Nanobody substitutions against SarZ from Treponema bryantii

The site on SarZ, a helix-turn-helix transcriptional regulator from Treponema bryantii, poses a problem of mixed chemistry. Its helices present nonpolar side chains alongside several glutamates, so a binder has to cover greasy surface while leaving those acids access to water or a polar partner. All structures and outcomes here are computed, and none has been checked by experiment.

Target sequence, possibly one domain of the protein: MIFKSSNLTNFGIIYREYVQFINELLKESQLTFADSIFLCNIAVNSGCSQEDISLNLHIDRAAVARSIRKMEECGFVLVSRDKNDSRKKILELSDNGKKLYGMVNSANEERLSALLKGCSQKNAEIFFSVLETCAKNSVDAVL

Starting nanobody: EVQLVESGGGVVQPGGSLRLSCVASRIGFRLKIVAWYRQTPGNQRDWLATIDNKGIELYADSVKGRFTVSRDNAKNTVYLQMNSLRPEDTALYYCRDIFRGYWGQGTLVTVSS

Modelled complex:
């Protein structure tokens, strides 16, 4: 039966283990899983503003600001001010930030492969398709 | 349980070089994301460098420019090349597979006149 509570518990297990794994990967860079979300977003949207990240990820502005300041201090993010609006911070990854982003991507690929060990390619594709639908529904329901 | 095995430690004069190796104890275990650490008595292990399965490298500021991490996937081996060694580099050196969390037993490096 697809609506067993154990199926929902499995989401929690997967998420907690993934967060723990990313935290361990980033421990020596003094970053956390939460920081990696912003790091990855900046990597894909080089030159984005801090406000763009808050809006795109639906995350509190203060939390974004705190993470950006930490990543700048650690040498992973470069921050400049918009010429026309000095309140607007413009973000891009440093060379070390790009290396860290690449390492996070490599780790994510290996993690996903390990999670799907023993699954057929067809079932893995179905899983990702359903997961994407679930993620969209989850965001819409909050709205 | 898989254990990682470090080798290549020894005694070297200041300014010298050593190359450490990290392998897995079990045939068929593939090293994924490997980090090097060192430890002096009474202190926690200090991170030195990490290399992922695609060869991306990160370094601690304390060793940047002197140490190089590398890998040979055909031999399933990760290396730490240590150049311009100083007495403060004297420590027990460990490798760790961060992906699965396995540690090695360590190899001793002593830098002294």
């Amino acid at each position: 039966m697809i609506f067993k509570s154990s199926n929902l518990t499995n989401f929690g297990i997967i998420y907690r283990e993934y967060v723990q794994f990313i935290n361990e990967l980033l421990k020596e860079s003094q970053l956390t899983f939460a920081d990696s979300i912003f790091l990855c977003n900046i990597a894909v949207n080089s030159g984005c503003s801090q406000e763009d990240i808050s809006l795109n990820l639906h995350i509190d502005r203060a939390a974004v600001a705190r993470s950006i300041r930490k990543m700048e201090e650690c040498g992973f993010v470069l921050v400049s001010r918009d010429k026309n609006d000095s309140r607007k911070k413009i973000l891009e990854l440093s060379d070390n930030g790009k290396k860290l982003y690449g390492m996070v991507n490599s780790a994510n690929e290996e993690r996903l492969s390990a999670l799907l060990k023993g699954c057929s390619q067809k079932n893995a594709e179905i899983f990702f398709s359903v997961l994407e639908t679930c993620a969209k529904n989850s965001v819409d329901a909050v709205l | 349980e898989v254990q990682l095995v470090e080798s290549g430690g020894g005694v070297v004069q200041p300014g010298g070089s050593l190359r450490l190796s990290c392998v897995a104890s079990r045939i068929g275990f593939r090293l994924k994301i490997v980090a090097w650490y060192r430890q002096t008595p009474g202190n926690q292990r200090d991170w030195l460098a990490t290399i992922d399965n695609k060869g991306i490298e990160l370094y601690a500021d304390s060793v940047k420019g002197r140490f190089t991490v590398s890998r040979d996937n055909a031999k399933n081996t990760v290396y730490l090349q240590m150049n311009s060694l100083r007495p403060e580099d004297t420590a027990l050196y460990y490798c760790r597979d961060i992906f699965r969390g396995y540690w090695g037993q360590g190899t001793l490096v002593t830098v002294s006149s």

Both chains are numbered sequentially, without an antibody numbering scheme. The nanobody meets the target through all three CDR loops and its framework residues Y37 and W47. Each mutant is made from, and compared with, the current lead, initially the starting design.

Mutant 1. N53->T in CDR2 leaves predicted binding essentially unchanged. Threonine, like asparagine, hydrogen-bonds to target E110 and rests against it, so either small polar residue seems to serve. Nanobody K32 and I98 lose some packing without evident cost. The starting design remains the current lead.

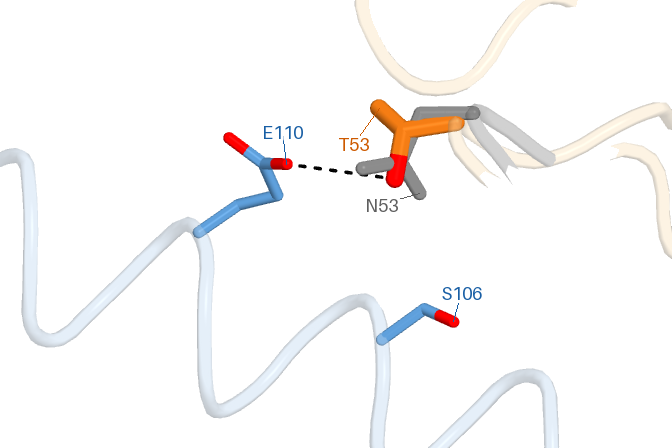
N53->T beside target S106 and E110, with the old side chain gray, the new one orange and target residues blue. Only one of the repeated predictions is pictured each time, with dashes for its possible hydrogen bonds; the text goes by what most predictions agree on, which may be fewer bonds.

Mutant 2. With K32->H in CDR1, predicted binding is weaker. The lysine lies against target E110 and forms a salt bridge with it, whereas the mutant cannot be placed reliably. A rigid, polar imidazole may fit this spot poorly, though there are no new contacts to confirm that.

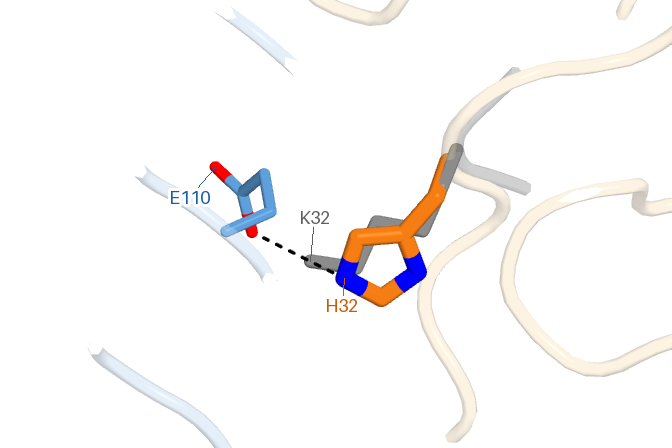
K32->H with target E110.

Mutant 3. I98->V in CDR3 brings a large predicted loss. Isoleucine packs against target L25, and the valine mutant finds no convincing binding position. Valine is only one carbon smaller, which suggests that this hydrophobic contact needs the full reach of isoleucine.

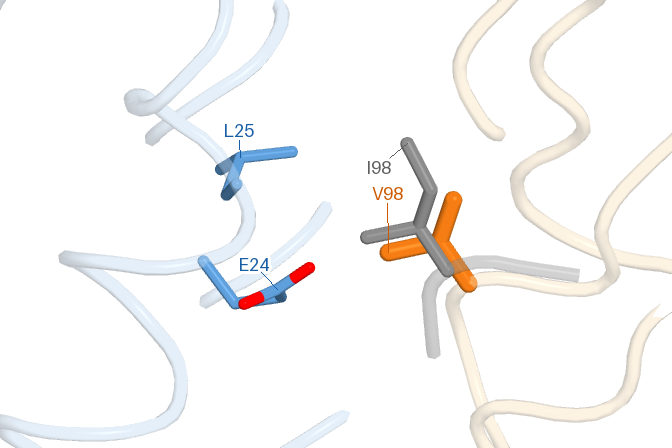
I98->V laid onto the earlier design's pose, with target E24 and L25.

Mutant 4. Combining I33->G in CDR1 with N53->S in CDR2 makes predicted binding much weaker. Before the change, I33 covers target L25 and A107, and N53 hydrogen-bonds to target E110; afterwards the placement is uncertain. Glycine removes a hydrophobic side chain and loosens the backbone, a plausible cause, but its effect cannot be separated from the serine's.

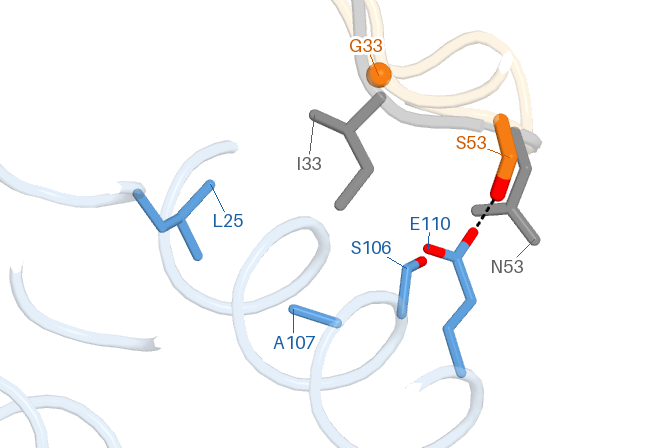
I33->G and N53->S with target L25, S106, A107 and E110.

Mutant 5. A large predicted loss follows L58->Y in CDR2. Leucine sits against target L100 and M103, while tyrosine yields no dependable model of the complex. Its long, flat ring and hydroxyl may be hard to accommodate where a compact aliphatic group fits.

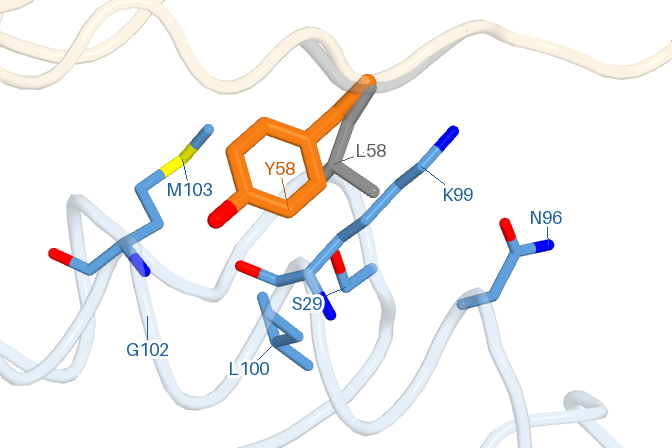
L58->Y laid onto the earlier design's pose, with target S29, N96, K99, L100, G102 and M103.

Mutant 6. For R96->L in CDR3, predicted binding is far weaker. Arginine forms a salt bridge with target E24, which leucine cannot do, and the mutant's orientation is unresolved. This acid appears to need its positive partner.

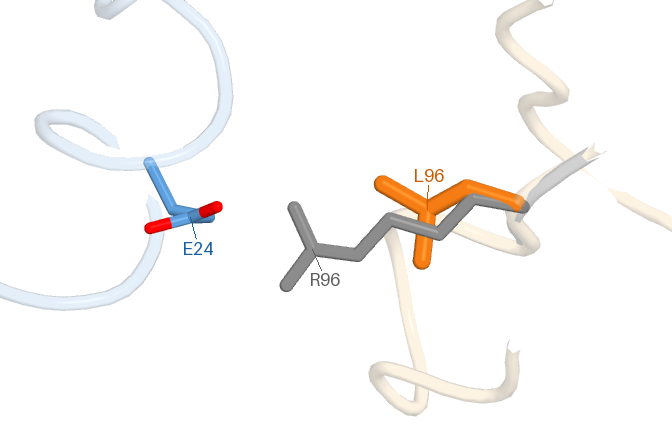
R96->L laid onto the earlier design's pose, with target E24.

Mutant 7. K54->R in CDR2 produces a large predicted loss. Lysine pairs with target E109, but the arginine mutant has no trustworthy bound arrangement. Since the charge is preserved, the broader guanidinium group may be at fault, though the contacts do not explain so steep a drop.

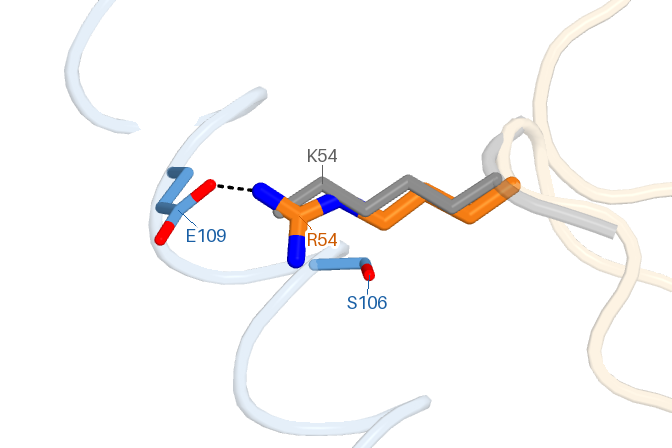
K54->R with target S106 and E109.

Mutant 8. K32->L in CDR1 gives a predicted gain. The salt bridge to target E110 disappears and leucine only grazes that residue, so the contacts do not account for the improvement. Exposed salt bridges often contribute little once the cost of shedding water is paid, and this one seems dispensable. The mutant becomes the current lead.

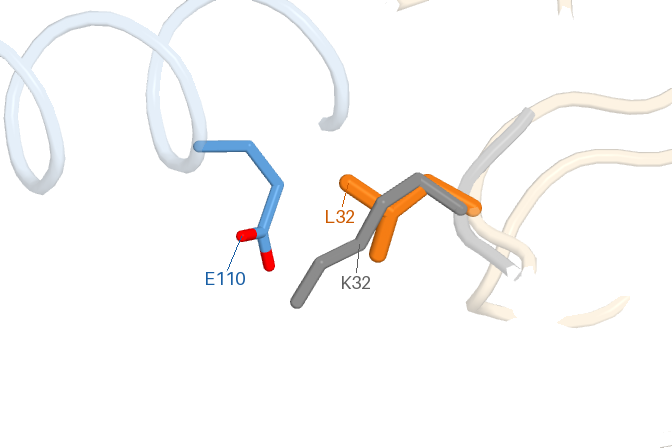
K32->L with target E110.

Mutant 9. Predicted binding is stronger with F99->L in CDR3. Phenylalanine touches target F21, E110 and R111; leucine keeps F21 and trades the charged neighbours for nonpolar A107. Elsewhere, nanobody L32 now packs against target E110, D52 against S106 and L58 against N96. The smaller side chain may let the whole nanobody settle closer. This becomes the current lead, carrying K32->L and F99->L.

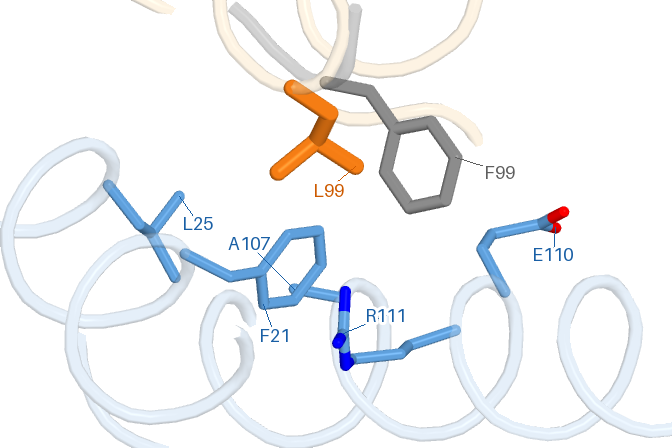
F99->L with target F21, L25, A107, E110 and R111.

Mutant 10. N53->Y and L58->N, both in CDR2, together cause a large predicted loss. In the current lead, N53 hydrogen-bonds to target E110, and L58 lies across target N96, K99, L100 and M103. The mutant cannot be positioned with confidence. Either the added bulk at 53 or the polar amide at 58 could be responsible.

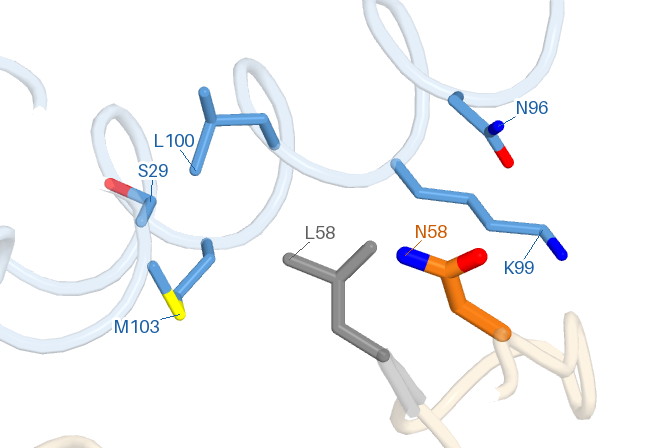
L58->N with target S29, N96, K99, L100 and M103.

Mutant 11. L99->V in CDR3 leaves predicted binding much weaker. Valine still touches target F21 but no longer reaches A107. Taken with the phenylalanine result, this suggests that the position rewards a shape that spans both residues, beyond simply being small or hydrophobic.

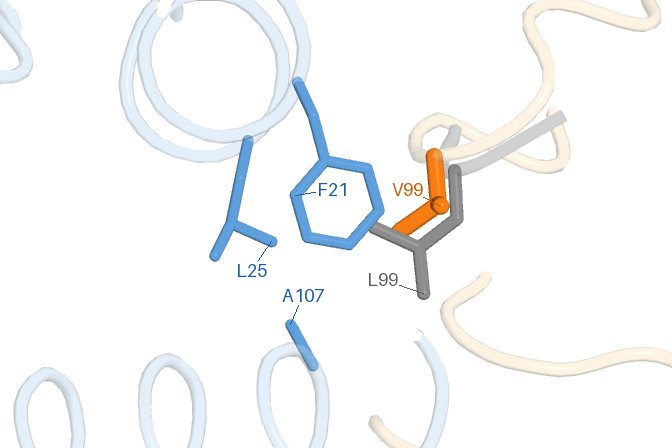
L99->V with target F21, L25 and A107.

Mutant 12. The result of I33->V in CDR1 is a predicted loss. Valine retains target L25 and gives up A107. Packing also lapses between nanobody D52 and target S106, L58 and L100, and L99 and A107. The extra carbon of isoleucine may therefore help seat the neighbouring loops as well.

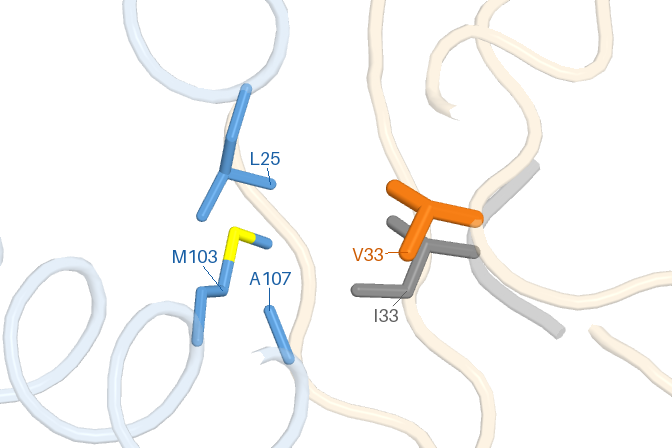
I33->V with target L25, M103 and A107.

Mutant 13. Predicted binding weakens with I56->V in CDR2. Isoleucine covers target K99, G102 and M103, while valine misses G102, and nanobody L58 loses target L100. Glycine leaves a hollow on a helix surface, which the longer side chain probably fills better.

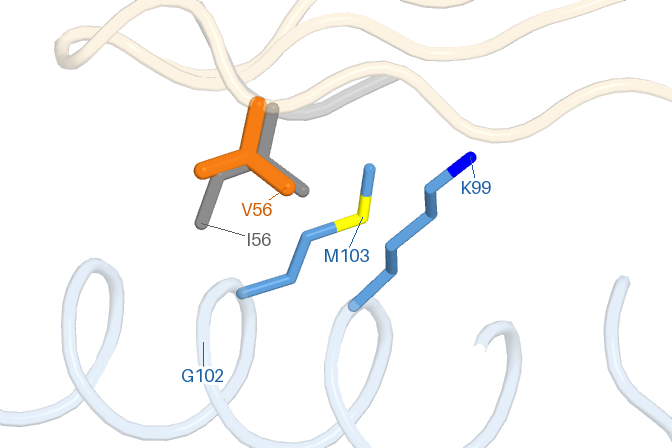
I56->V with target K99, G102 and M103.

Mutant 14. L32->V in CDR1 with L99->V in CDR3 amounts to a predicted loss. V32 still rests on target E110, but V99 leaves target F21 and A107 for E110, and nanobody N53 loses its hydrogen bond to that acid. The drop is milder than for L99->V alone, so V32 may partly compensate, although the contacts do not show how.

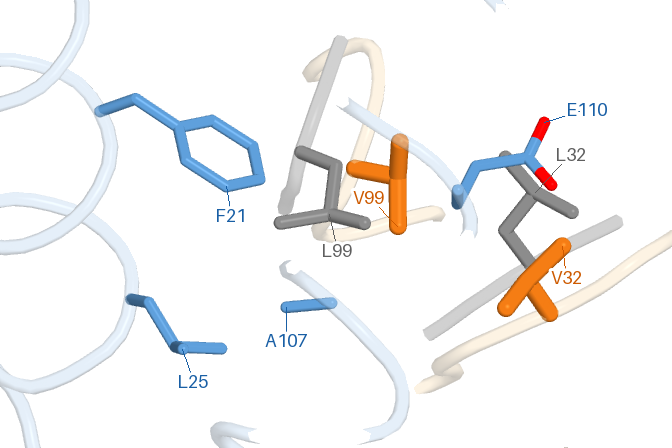
L32->V and L99->V with target F21, L25, A107 and E110.

Mutant 15. N53->T and E57->D, both in CDR2, give stronger predicted binding. T53 packs against target E110 in place of the asparagine's hydrogen bond. E57 only brushes target K99 and M103, whereas D57 makes a salt bridge and a backbone hydrogen bond with K99. The shorter acid may hold its charge in a better position, and N53->T alone was neutral. That test used an earlier design, however, so the gain belongs to the pair. Both are carried into the current lead.

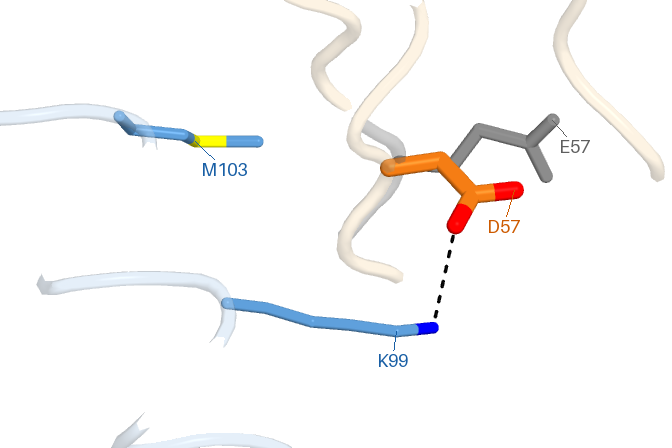
E57->D with target K99 and M103.

Mutant 16. Pairing L32->N in CDR1 with L58->I in CDR2 results in a large predicted loss. N32 keeps the packing on target E110 and adds a hydrogen bond. I58 keeps target K99 and M103 but loses N96 and L100, perhaps because it branches closer to the backbone. Neither substitution is tested alone, but the new hydrogen bond is not enough to rescue the combination.

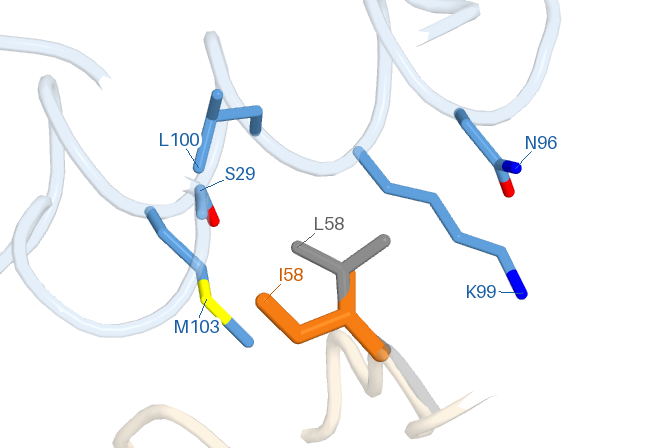
L58->I with target S29, N96, K99, L100 and M103.

Mutant 17. With I51->V and L58->K in CDR2, predicted binding is far weaker. I51 has only glancing contact with target M103, while L58 covers target N96, K99, L100 and M103. No reliable complex emerges for the mutant. A positive charge beside the target's own lysine and nonpolar residues is a likely problem, though I51->V could also disturb the loop.

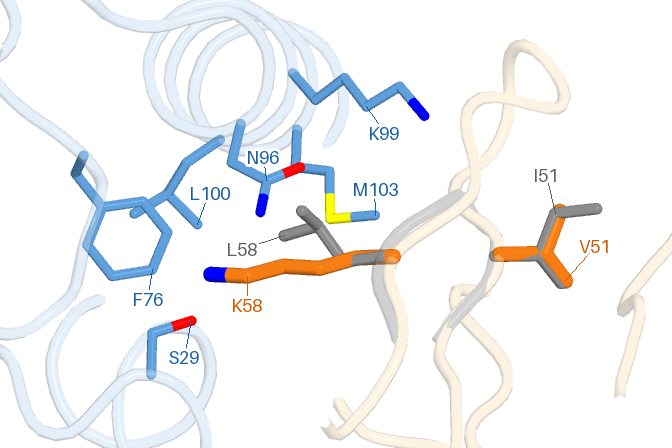
I51->V and L58->K laid onto the earlier design's pose, with target S29, F76, N96, K99, L100 and M103.

The best design overall is mutant 15, carrying K32->L, N53->T, E57->D and F99->L. Its interface is modelled with confidence, and its predicted binding is much stronger than that of the starting nanobody.

Final sequence: EVQLVESGGGVVQPGGSLRLSCVASRIGFRLLIVAWYRQTPGNQRDWLATIDTKGIDLYADSVKGRFTVSRDNAKNTVYLQMNSLRPEDTALYYCRDILRGYWGQGTLVTVSS

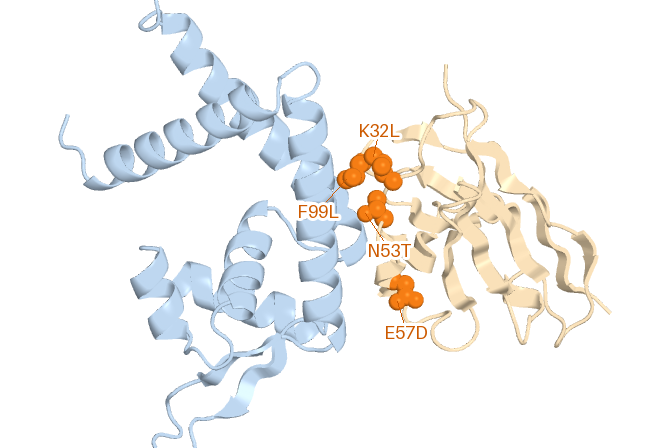
The final complex, with the target pale blue, the nanobody pale orange and side chains that differ from the start as orange spheres.

The predictions favor closely fitted aliphatic side chains on this target's nonpolar surface. Nanobody I33, I98 and L99 cover the patch formed by target F21, L25 and A107, while I56 and L58 cover the helix around target L100, G102 and M103. Avoid shortening 33, 56, 98 or 99 to valine, and prefer leucine to phenylalanine at 99. Keep leucine at 58, since every mutant replacing it has a large predicted loss, although only tyrosine is tested alone.

Around these patches, the predictions favor particular charge pairs: nanobody R96 with target E24, K54 with E109, and D57 with K99. Avoid leucine at 96 and even the conservative arginine at 54. Target E110 does not need a positive partner at nanobody position 32, where leucine does better than lysine or histidine; in the final model it pairs with nanobody R30, with L32 and T53 packed alongside. Nanobody Y37 and W47 against target E28, T50 against M103 and D52 against M103 and S106 complete the modelled interface, but their preferences are untested.